# Nanobody design against a response regulatory domain

The target is a response regulatory domain-containing protein, and the sequence shown may be just one domain of it. The site is a largely helical surface with an adjoining loop, where hydrophobic side chains lie among charged ones. All structures and outcomes here are computed, and none comes from a binding measurement.

Target sequence: MRKILAVDDDKDILEVLQFILEDSGYQVDTLSDGHQLFECLNNSLPDLILMDIMLNGLDGRDLCKNVKLNIKTHSIPVIMISASHTISDVLKQDCAPDDFLAKPFDINILLNKIQRQFAA

Starting nanobody: QVQLQESGGGLVQPGGSLRLSCIASGRTSSLGVMGWFRQVPGKERTFVSGINLGSDGTYYVNSVKGRFTISRDRAKNTVYLQMNSLKPEDTAVYYCAALDGREWTLYWGQGTQVTVSS

Modelled complex:
């Protein structure tokens, strides 16, 4: 069973997302405080990270960069969720995410992008 | 902007049934999921059940599986929660929620009280 770590500062969004992804056959961990990302990763490595770019007090792009620079975590696929006007900046950044999901989106598009990362 | 209006709450004896309804209006075209949360006084709101508006896939927390059924009427932009075999533990304010994929945010109804008295 593949494990997904979902990172978003809205706990209600995380709960909805957890149930959607568990219904799709994934194990899901959630993290509402992005400052604790690397503590979480040191305890357990997911098979994929979903991360909102706008995290309270933090920028998810910086967290993604740090995931990709760390030898223990750099191979974990990262999908960033963001407003569409930031897509170019995210794709050009050093250590860019593996995929990007622009708002607005259908939840089925999110599920397809996750499946694609695991099927590669 | 999306507006959600719940109805169907009330007082029922243990073992009884209620059907909640939630009508979505406004800019509903970007909604991807609708569902129900509940809140017991003094506790955080928790998810109960949801339906994926694209695939019609449904989800339930373990405590309600087999007792609650979520469904929808696409023509009426309405989601239903059929609640059977109700227990006192199901007593809560039930909130309809809708996930707007455009803003990646939840819209909320005002809540409907469900009371299961022993």
């Amino acid at each position: 069973m593949r494990k997904i770590l979902a990172v978003d500062d809205d706990k209600d969004i995380l709960e909805v997302l957890q149930f959607i992804l568990e219904d799709s056959g994934y194990q899901v961990d959630t993290l509402s405080d992005g400052h604790q990302l690397f503590e979480c990763l040191n305890n357990s490595l997911p098979d994929l990270i979903l991360m909102d770019i706008m995290l309270n007090g933090l920028d998810g792009r910086d967290l993604c960069k740090n995931v990709k620079l760390n030898i223990k975590t750099h191979s974990i696929p990262v999908i960033m969720i963001s407003a569409s006007h930031t897509i170019s900046d995210v794709l050009k950044q050093d250590c860019a995410p593996d995929d990007f999901l622009a708002k607005p989106f259908d939840i089925n598009i999110l599920l397809n992008k996750i499946q694609r990362q695991f099927a590669a | 902007q999306v507006q959600l209006q719940e109805s169907g709450g009330g007082l029922v004896q243990p073992g009884g049934s209620l059907r909640l309804s939630c009508i979505a209006s406004g800019r509903t075209s970007s909604l991807g999921v609708m569902g129900w949360f509940r809140q017991v006084p003094g506790k955080e709101r928790t998810f109960v059940s949801g339906i994926n508006l694209g695939s019609d896939g449904t989800y339930y927390v373990n405590s309600v599986k087999g007792r609650f059924t979520i469904s929808r009427d696409r023509a009426k932009n309405t989601v239903y929660l059929q609640m059977n075999s109700l227990k006192p533990e199901d007593t809560a304010v039930y909130y309809c929620a809708a996930l707007d994929g455009r803003e990646w945010t939840l819209y909320w109804g005002q809540g409907t009280q469900v009371t299961v008295s022993s």

Numbering is sequential along each chain rather than following an antibody scheme. Every change is in the binder, and target residues are marked as such.

At the start, framework residues F37, R45, F47 and W108 meet target D12, E15, V16 and F19, while CDR3 reaches the target loop from K103 to F105. Each mutant is made from the best design so far, called the reference, and compared with it.

## CDR1 and CDR2 along the helical face

A quick pass on Y59V predicts no real effect on binding. In CDR2, tyrosine rests against target F19 and hydrogen-bonds to target E22. Valine keeps only the F19 contact, so the hydrogen bond appears dispensable. The reference retains Y59.

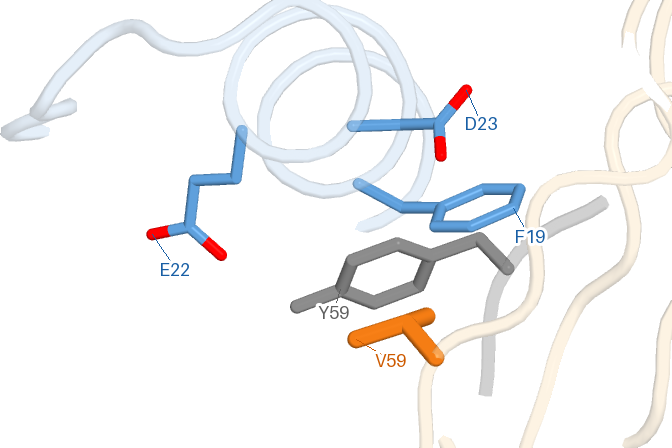
Y59V beside target F19, E22 and D23, with the old side chain gray, the new one orange and target residues blue. Dashes in these pictures mark polar contacts in a single prediction; only those that persist from model to model count as bonds in the text.

The model suggests that V33R leaves affinity for the target far lower than before. This CDR1 valine sits against target I20, and with arginine no reliable complex emerges. A long, charged side chain probably fits poorly on this hydrophobic spot, and V33 stays.

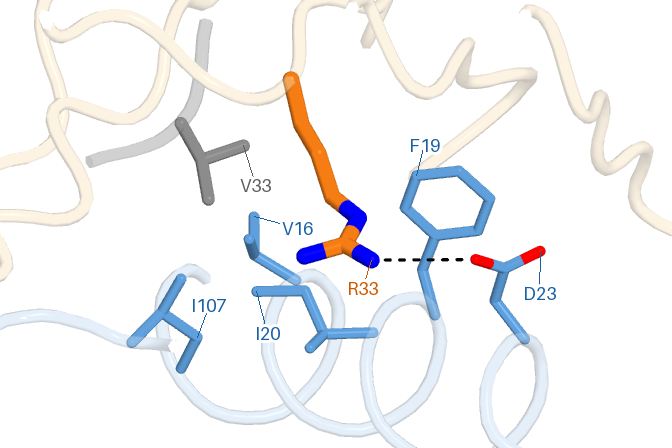
V33R near target V16, F19 and I20.

## CDR3 and its neighbouring loops

The way I see it, G32L with L99P and L106M is a large predicted loss for binding. G32 in CDR1 grazes target I107, L99 in CDR3 grazes target I13 and I107, and L106 covers target D12, I13 and V16. The mutant cannot be placed with confidence and is dropped. Proline may distort CDR3, but the changes cannot be separated.

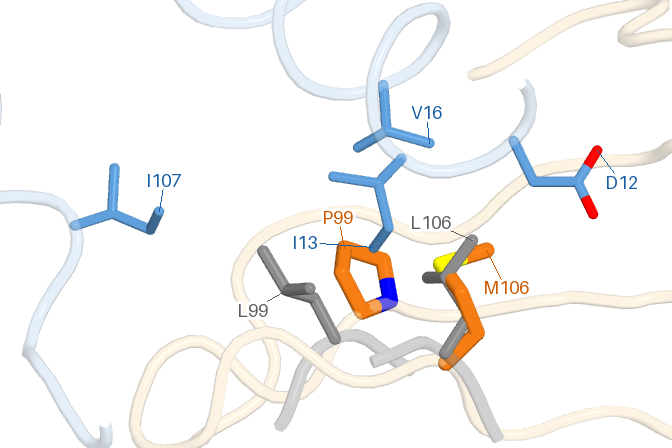
L106M and L99P near target D12, I13, V16 and I107.

Set against the reference, N52E with T58S and W104E is predicted to be much weaker. N52 and T58 in CDR2 contribute little contact, whereas W104 in CDR3 nestles among target I13, L17, K103 and F105. The mutant has no dependable pose and is set aside. A charge in that mostly hydrophobic pocket is a plausible, unproven cause.

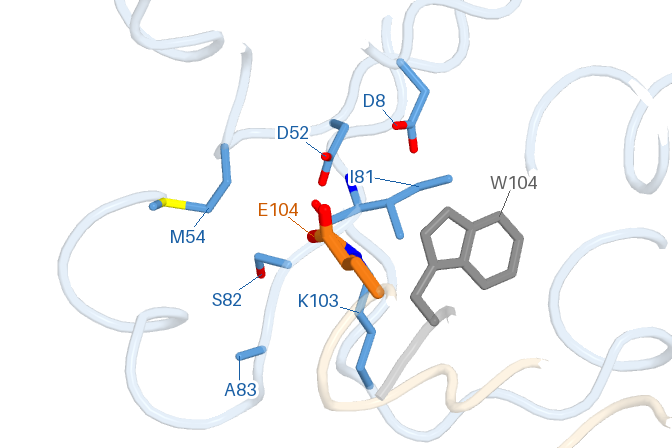
W104E near target D8, D52, I81 and K103.

With L99F, G101R and R102Y, modelled engagement with the target intensifies greatly. Where leucine only grazed the surface, F99 lies against target I13, V16 and I20. The backbone hydrogen bond to target F105 passes from binder position 101 to 102, and Y102 contacts target D106 where R102 met target P104. R101 adds side-on contact and a backbone hydrogen bond with target I107.

Fuller hydrophobic coverage and backbone pairing could both contribute, though no single change can take the credit. This mutant becomes the reference.

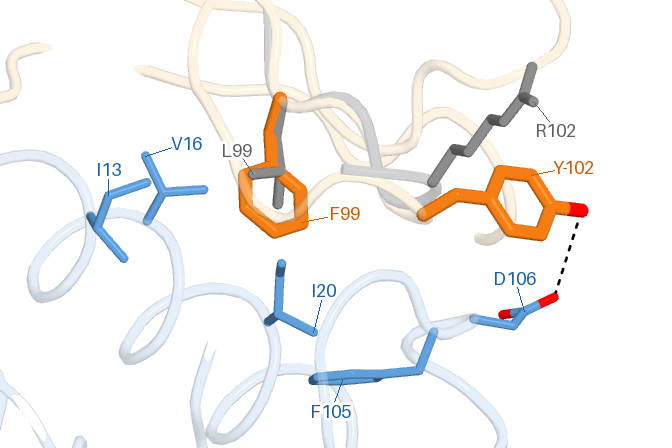
R102Y and L99F with target I13, V16, I20, F105 and D106, the old binder laid onto the new pose.

## Around target V16 and F19

A quick pass on G50E, I51V and Y59L together predicts severe harm to binding. In CDR2, G50 and I51 skim target F19, while Y59 rests on it. No credible complex forms, and the reference stands. Since valine was tolerated at 59, I suspect the glutamate beside that aromatic ring, though it is not tested alone.

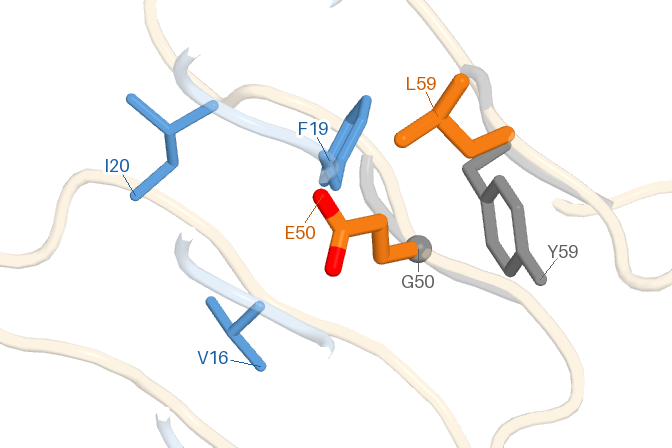
G50E and Y59L near target V16, F19 and I20, the mutant laid onto the earlier design's pose.

The model suggests that F99I lowers affinity sharply. Phenylalanine spans target I13, V16 and I20, while isoleucine leaves the binder without a trustworthy placement. Hydrophobicity alone seems insufficient here, and the ring's reach or flat shape probably matters. F99 stays.

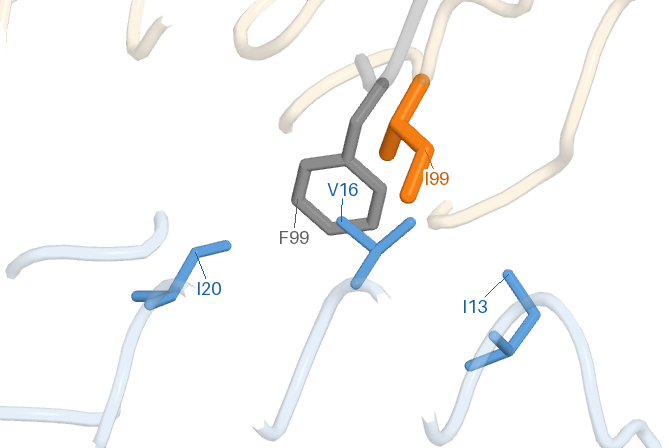
F99I beside target I13, V16 and I20.

As I read the prediction, V33Q is a major loss for binding. In this reference, valine touches target V16, F19 and I20. Glutamine keeps the latter two but loses V16, as does binder F47. Together with V33R, this points to a position that prefers a compact, nonpolar side chain, and valine is retained.

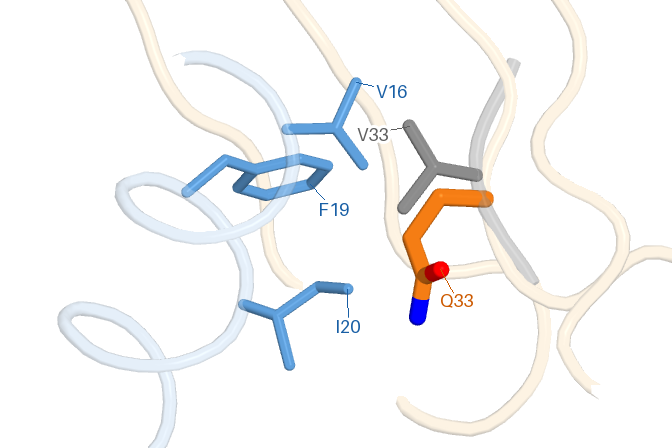
V33Q beside target V16, F19 and I20.

Compared with the reference, G50T with N52K and R101Y is computed to be far weaker. G50 lies at the edge of target F19, N52 now contacts that ring and hydrogen-bonds to target D23, and R101 pairs with the backbone of target I107. The mutant yields no convincing pose and is discarded. With CDR2 and CDR3 both altered, the cause remains open.

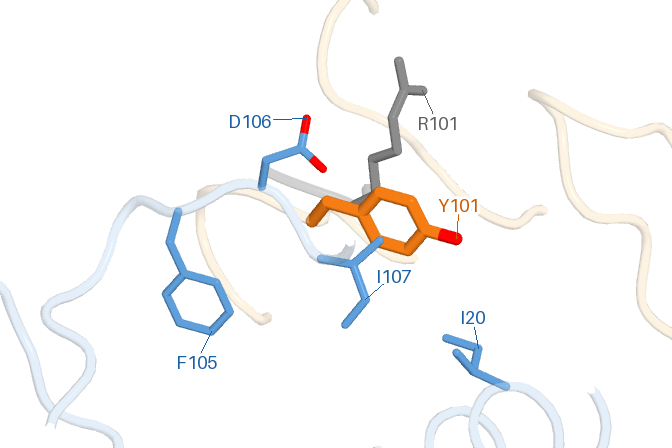
R101Y near target I20, F105, D106 and I107.

With S55G, Y59H and L106K, predicted engagement fades drastically. The changes remove the S55 side chain that hydrogen-bonds to target D23, alter the ring against target F19, and put a charge where leucine covers target D12, I13 and V16. No reliable complex results, so none is kept. Lysine might suit the aspartate, but probably not its hydrophobic neighbours.

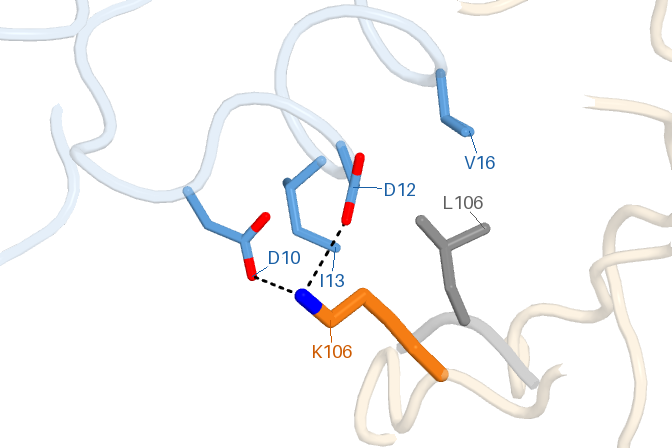
L106K near target D10, D12, I13 and V16.

A quick pass on L106P alone predicts a steep drop in binding. Leucine's contacts with target D12, I13 and V16 give way to an uncertain pose. Proline has less reach and constrains the backbone, either of which could unsettle the base of CDR3. L106 stays.

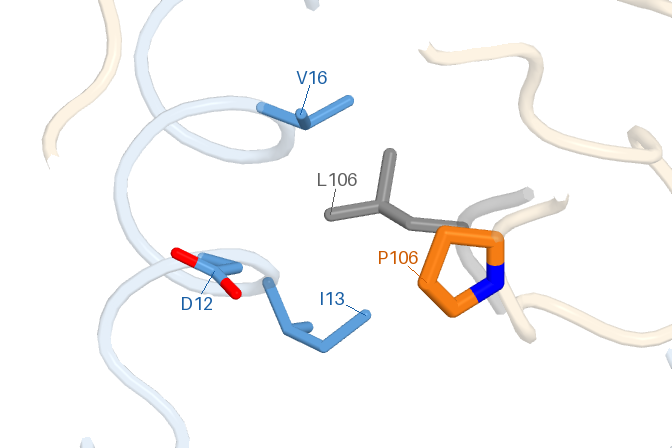
L106P beside target D12, I13 and V16.

## CDR2 around target D23

The model suggests that G57E leaves affinity much lower than before. Glycine makes only glancing contact with target F19 and D23. Glutamate presses against D23, bringing negative charges together, and binder F47 loses target V16. Repulsion is the likely explanation, and the change is dropped.

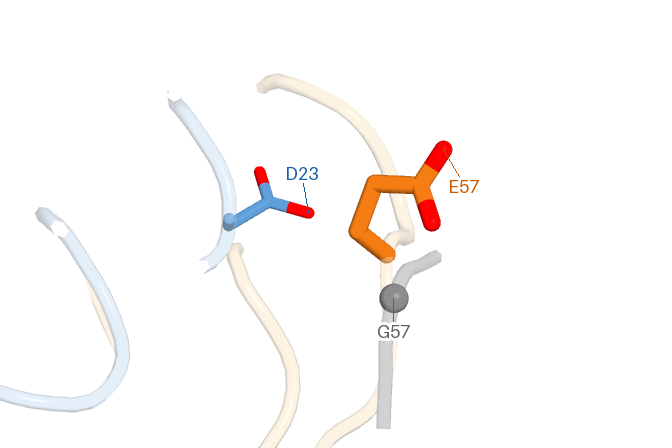
G57E beside target D23.

The way I see it, N52R with S55T and G57S is a clear predicted gain for binding. R52 keeps the contact with target F19 and replaces asparagine's hydrogen bond to target D23 with a salt bridge. T55 gives up serine's hydrogen bond to that aspartate, while S57 forms a new one.

A positive charge and a small hydrogen-bond donor are natural partners for a carboxylate, although their separate effects are unknown. All three changes enter the reference.

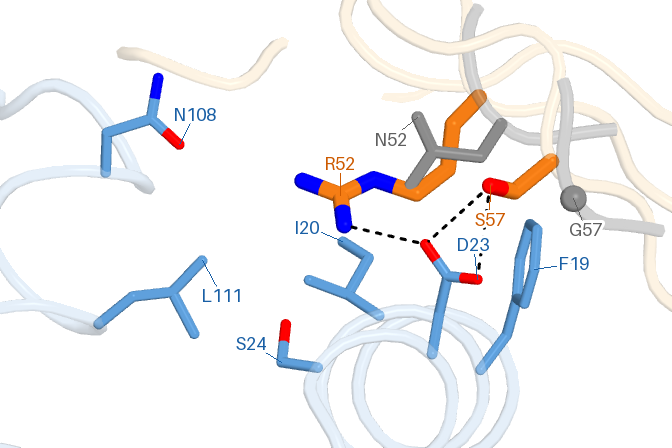
N52R and G57S near target F19, I20, D23 and S24.

Against this reference, G50M with T58Y and L106E is predicted to be much weaker. G50 and T58 only brush target F19, and L106 lies against target D12 and I13. The mutant cannot be positioned reliably and is not kept. Crowding near F19 and repulsion from D12 are both possible.

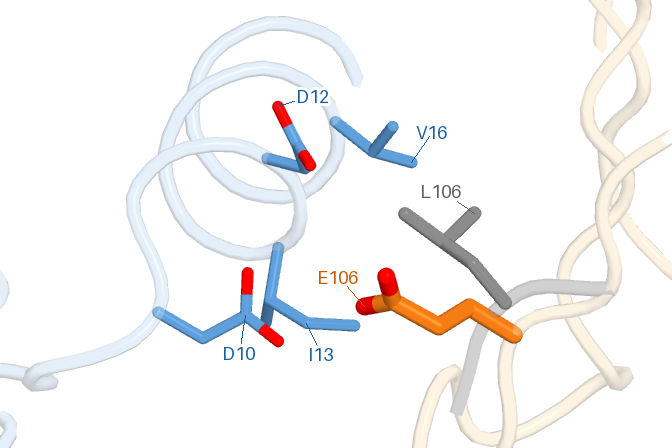
L106E near target D10, D12, I13 and V16, the mutant laid onto the earlier design's pose.

With G50S, Y59F and E103W, engagement is expected to fade markedly. G50 and Y59 border target F19, while E103 in CDR3 lightly touches target K103 and P104. No dependable complex emerges, and the reference holds. These contacts do not explain so large an effect. Every mutant replacing G50 fares badly, which hints at limited room, but each carries other changes too.

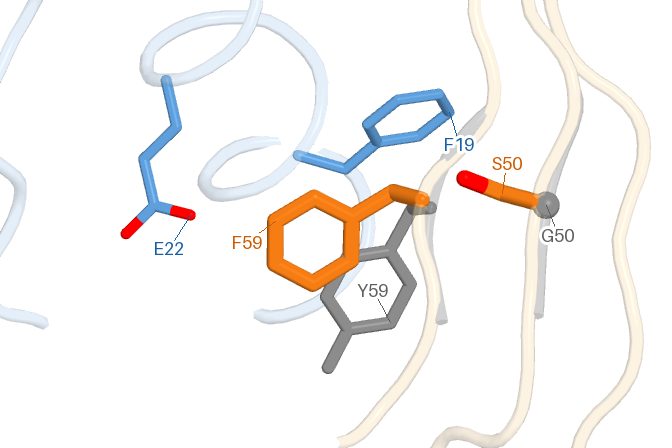
Y59F and G50S near target F19 and E22, the mutant laid onto the earlier design's pose.

## CDR3 against the target loop

A quick pass on Y102F predicts essentially unchanged binding. Phenylalanine keeps the backbone hydrogen bond to target F105 and the contact with target D106, although it no longer leans against F105. The hydroxyl appears unnecessary, but with no gain the reference keeps Y102.

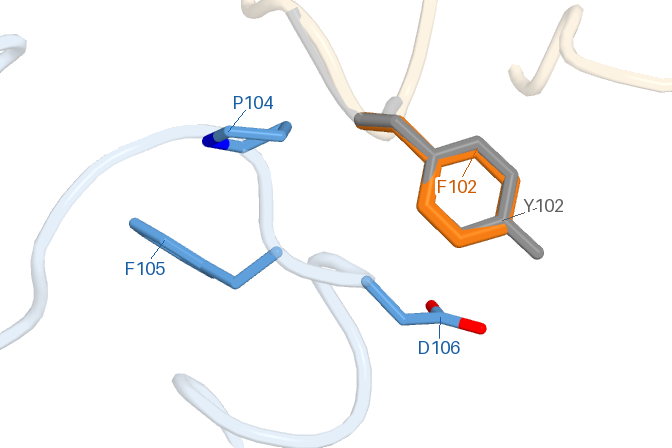
Y102F beside target P104, F105 and D106.

The model suggests that W104L leaves affinity higher than before. Tryptophan reaches target I13, L17, I81, K103, F105, I107 and L110. Leucine retains only K103, F105 and I107, and binder F99 also loses target I13. The contacts do not explain the gain, though a smaller hydrophobic group may fit with less strain. This mutant becomes the reference.

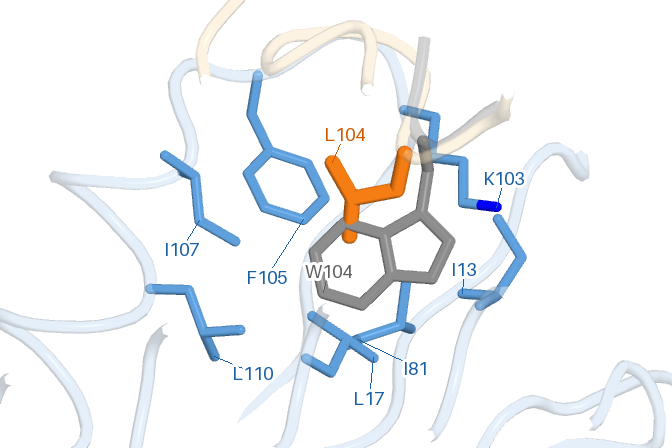
W104L among target I13, L17, I81, K103, F105, I107 and L110.

## What the target wants from a binder

The best design carries N52R, S55T, G57S, L99F, G101R, R102Y and W104L. It is predicted to bind far better than the start, with a confidently modelled interface.

Final nanobody: QVQLQESGGGLVQPGGSLRLSCIASGRTSSLGVMGWFRQVPGKERTFVSGIRLGTDSTYYVNSVKGRFTISRDRAKNTVYLQMNSLKPEDTAVYYCAAFDRYELTLYWGQGTQVTVSS

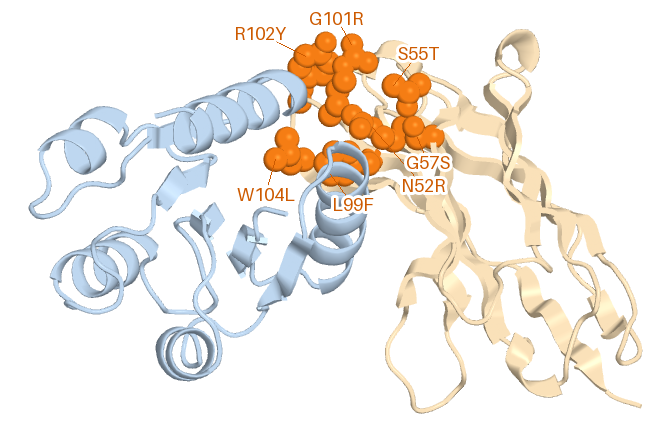
The final complex, with the target pale blue, the binder pale orange and side chains that differ from the start as orange spheres.

The predictions favor nonpolar coverage of target I13, V16, F19 and I20, supplied by a compact V33, an aromatic F99 and L106, alongside framework F37 and F47. At binder position 104 they prefer leucine to tryptophan, despite its shorter reach.

Around this core, they favor complementary polar partners. R52 and S57 engage target D23, while the untested framework residues E44 and R45 form salt bridges with target K11 and D12. In CDR3, R101 forms a salt bridge with target D106, and binder positions 101 and 102 pair with the backbone of target I107 and F105. The tyrosine hydroxyls at 59 and 102 appear optional.

The predictions argue against long polar or charged side chains at 33, isoleucine at 99, proline at 106 and an acid at 57. Replacing G50 or putting a charge at 104 or 106 also looks risky, though that evidence comes only from combined changes.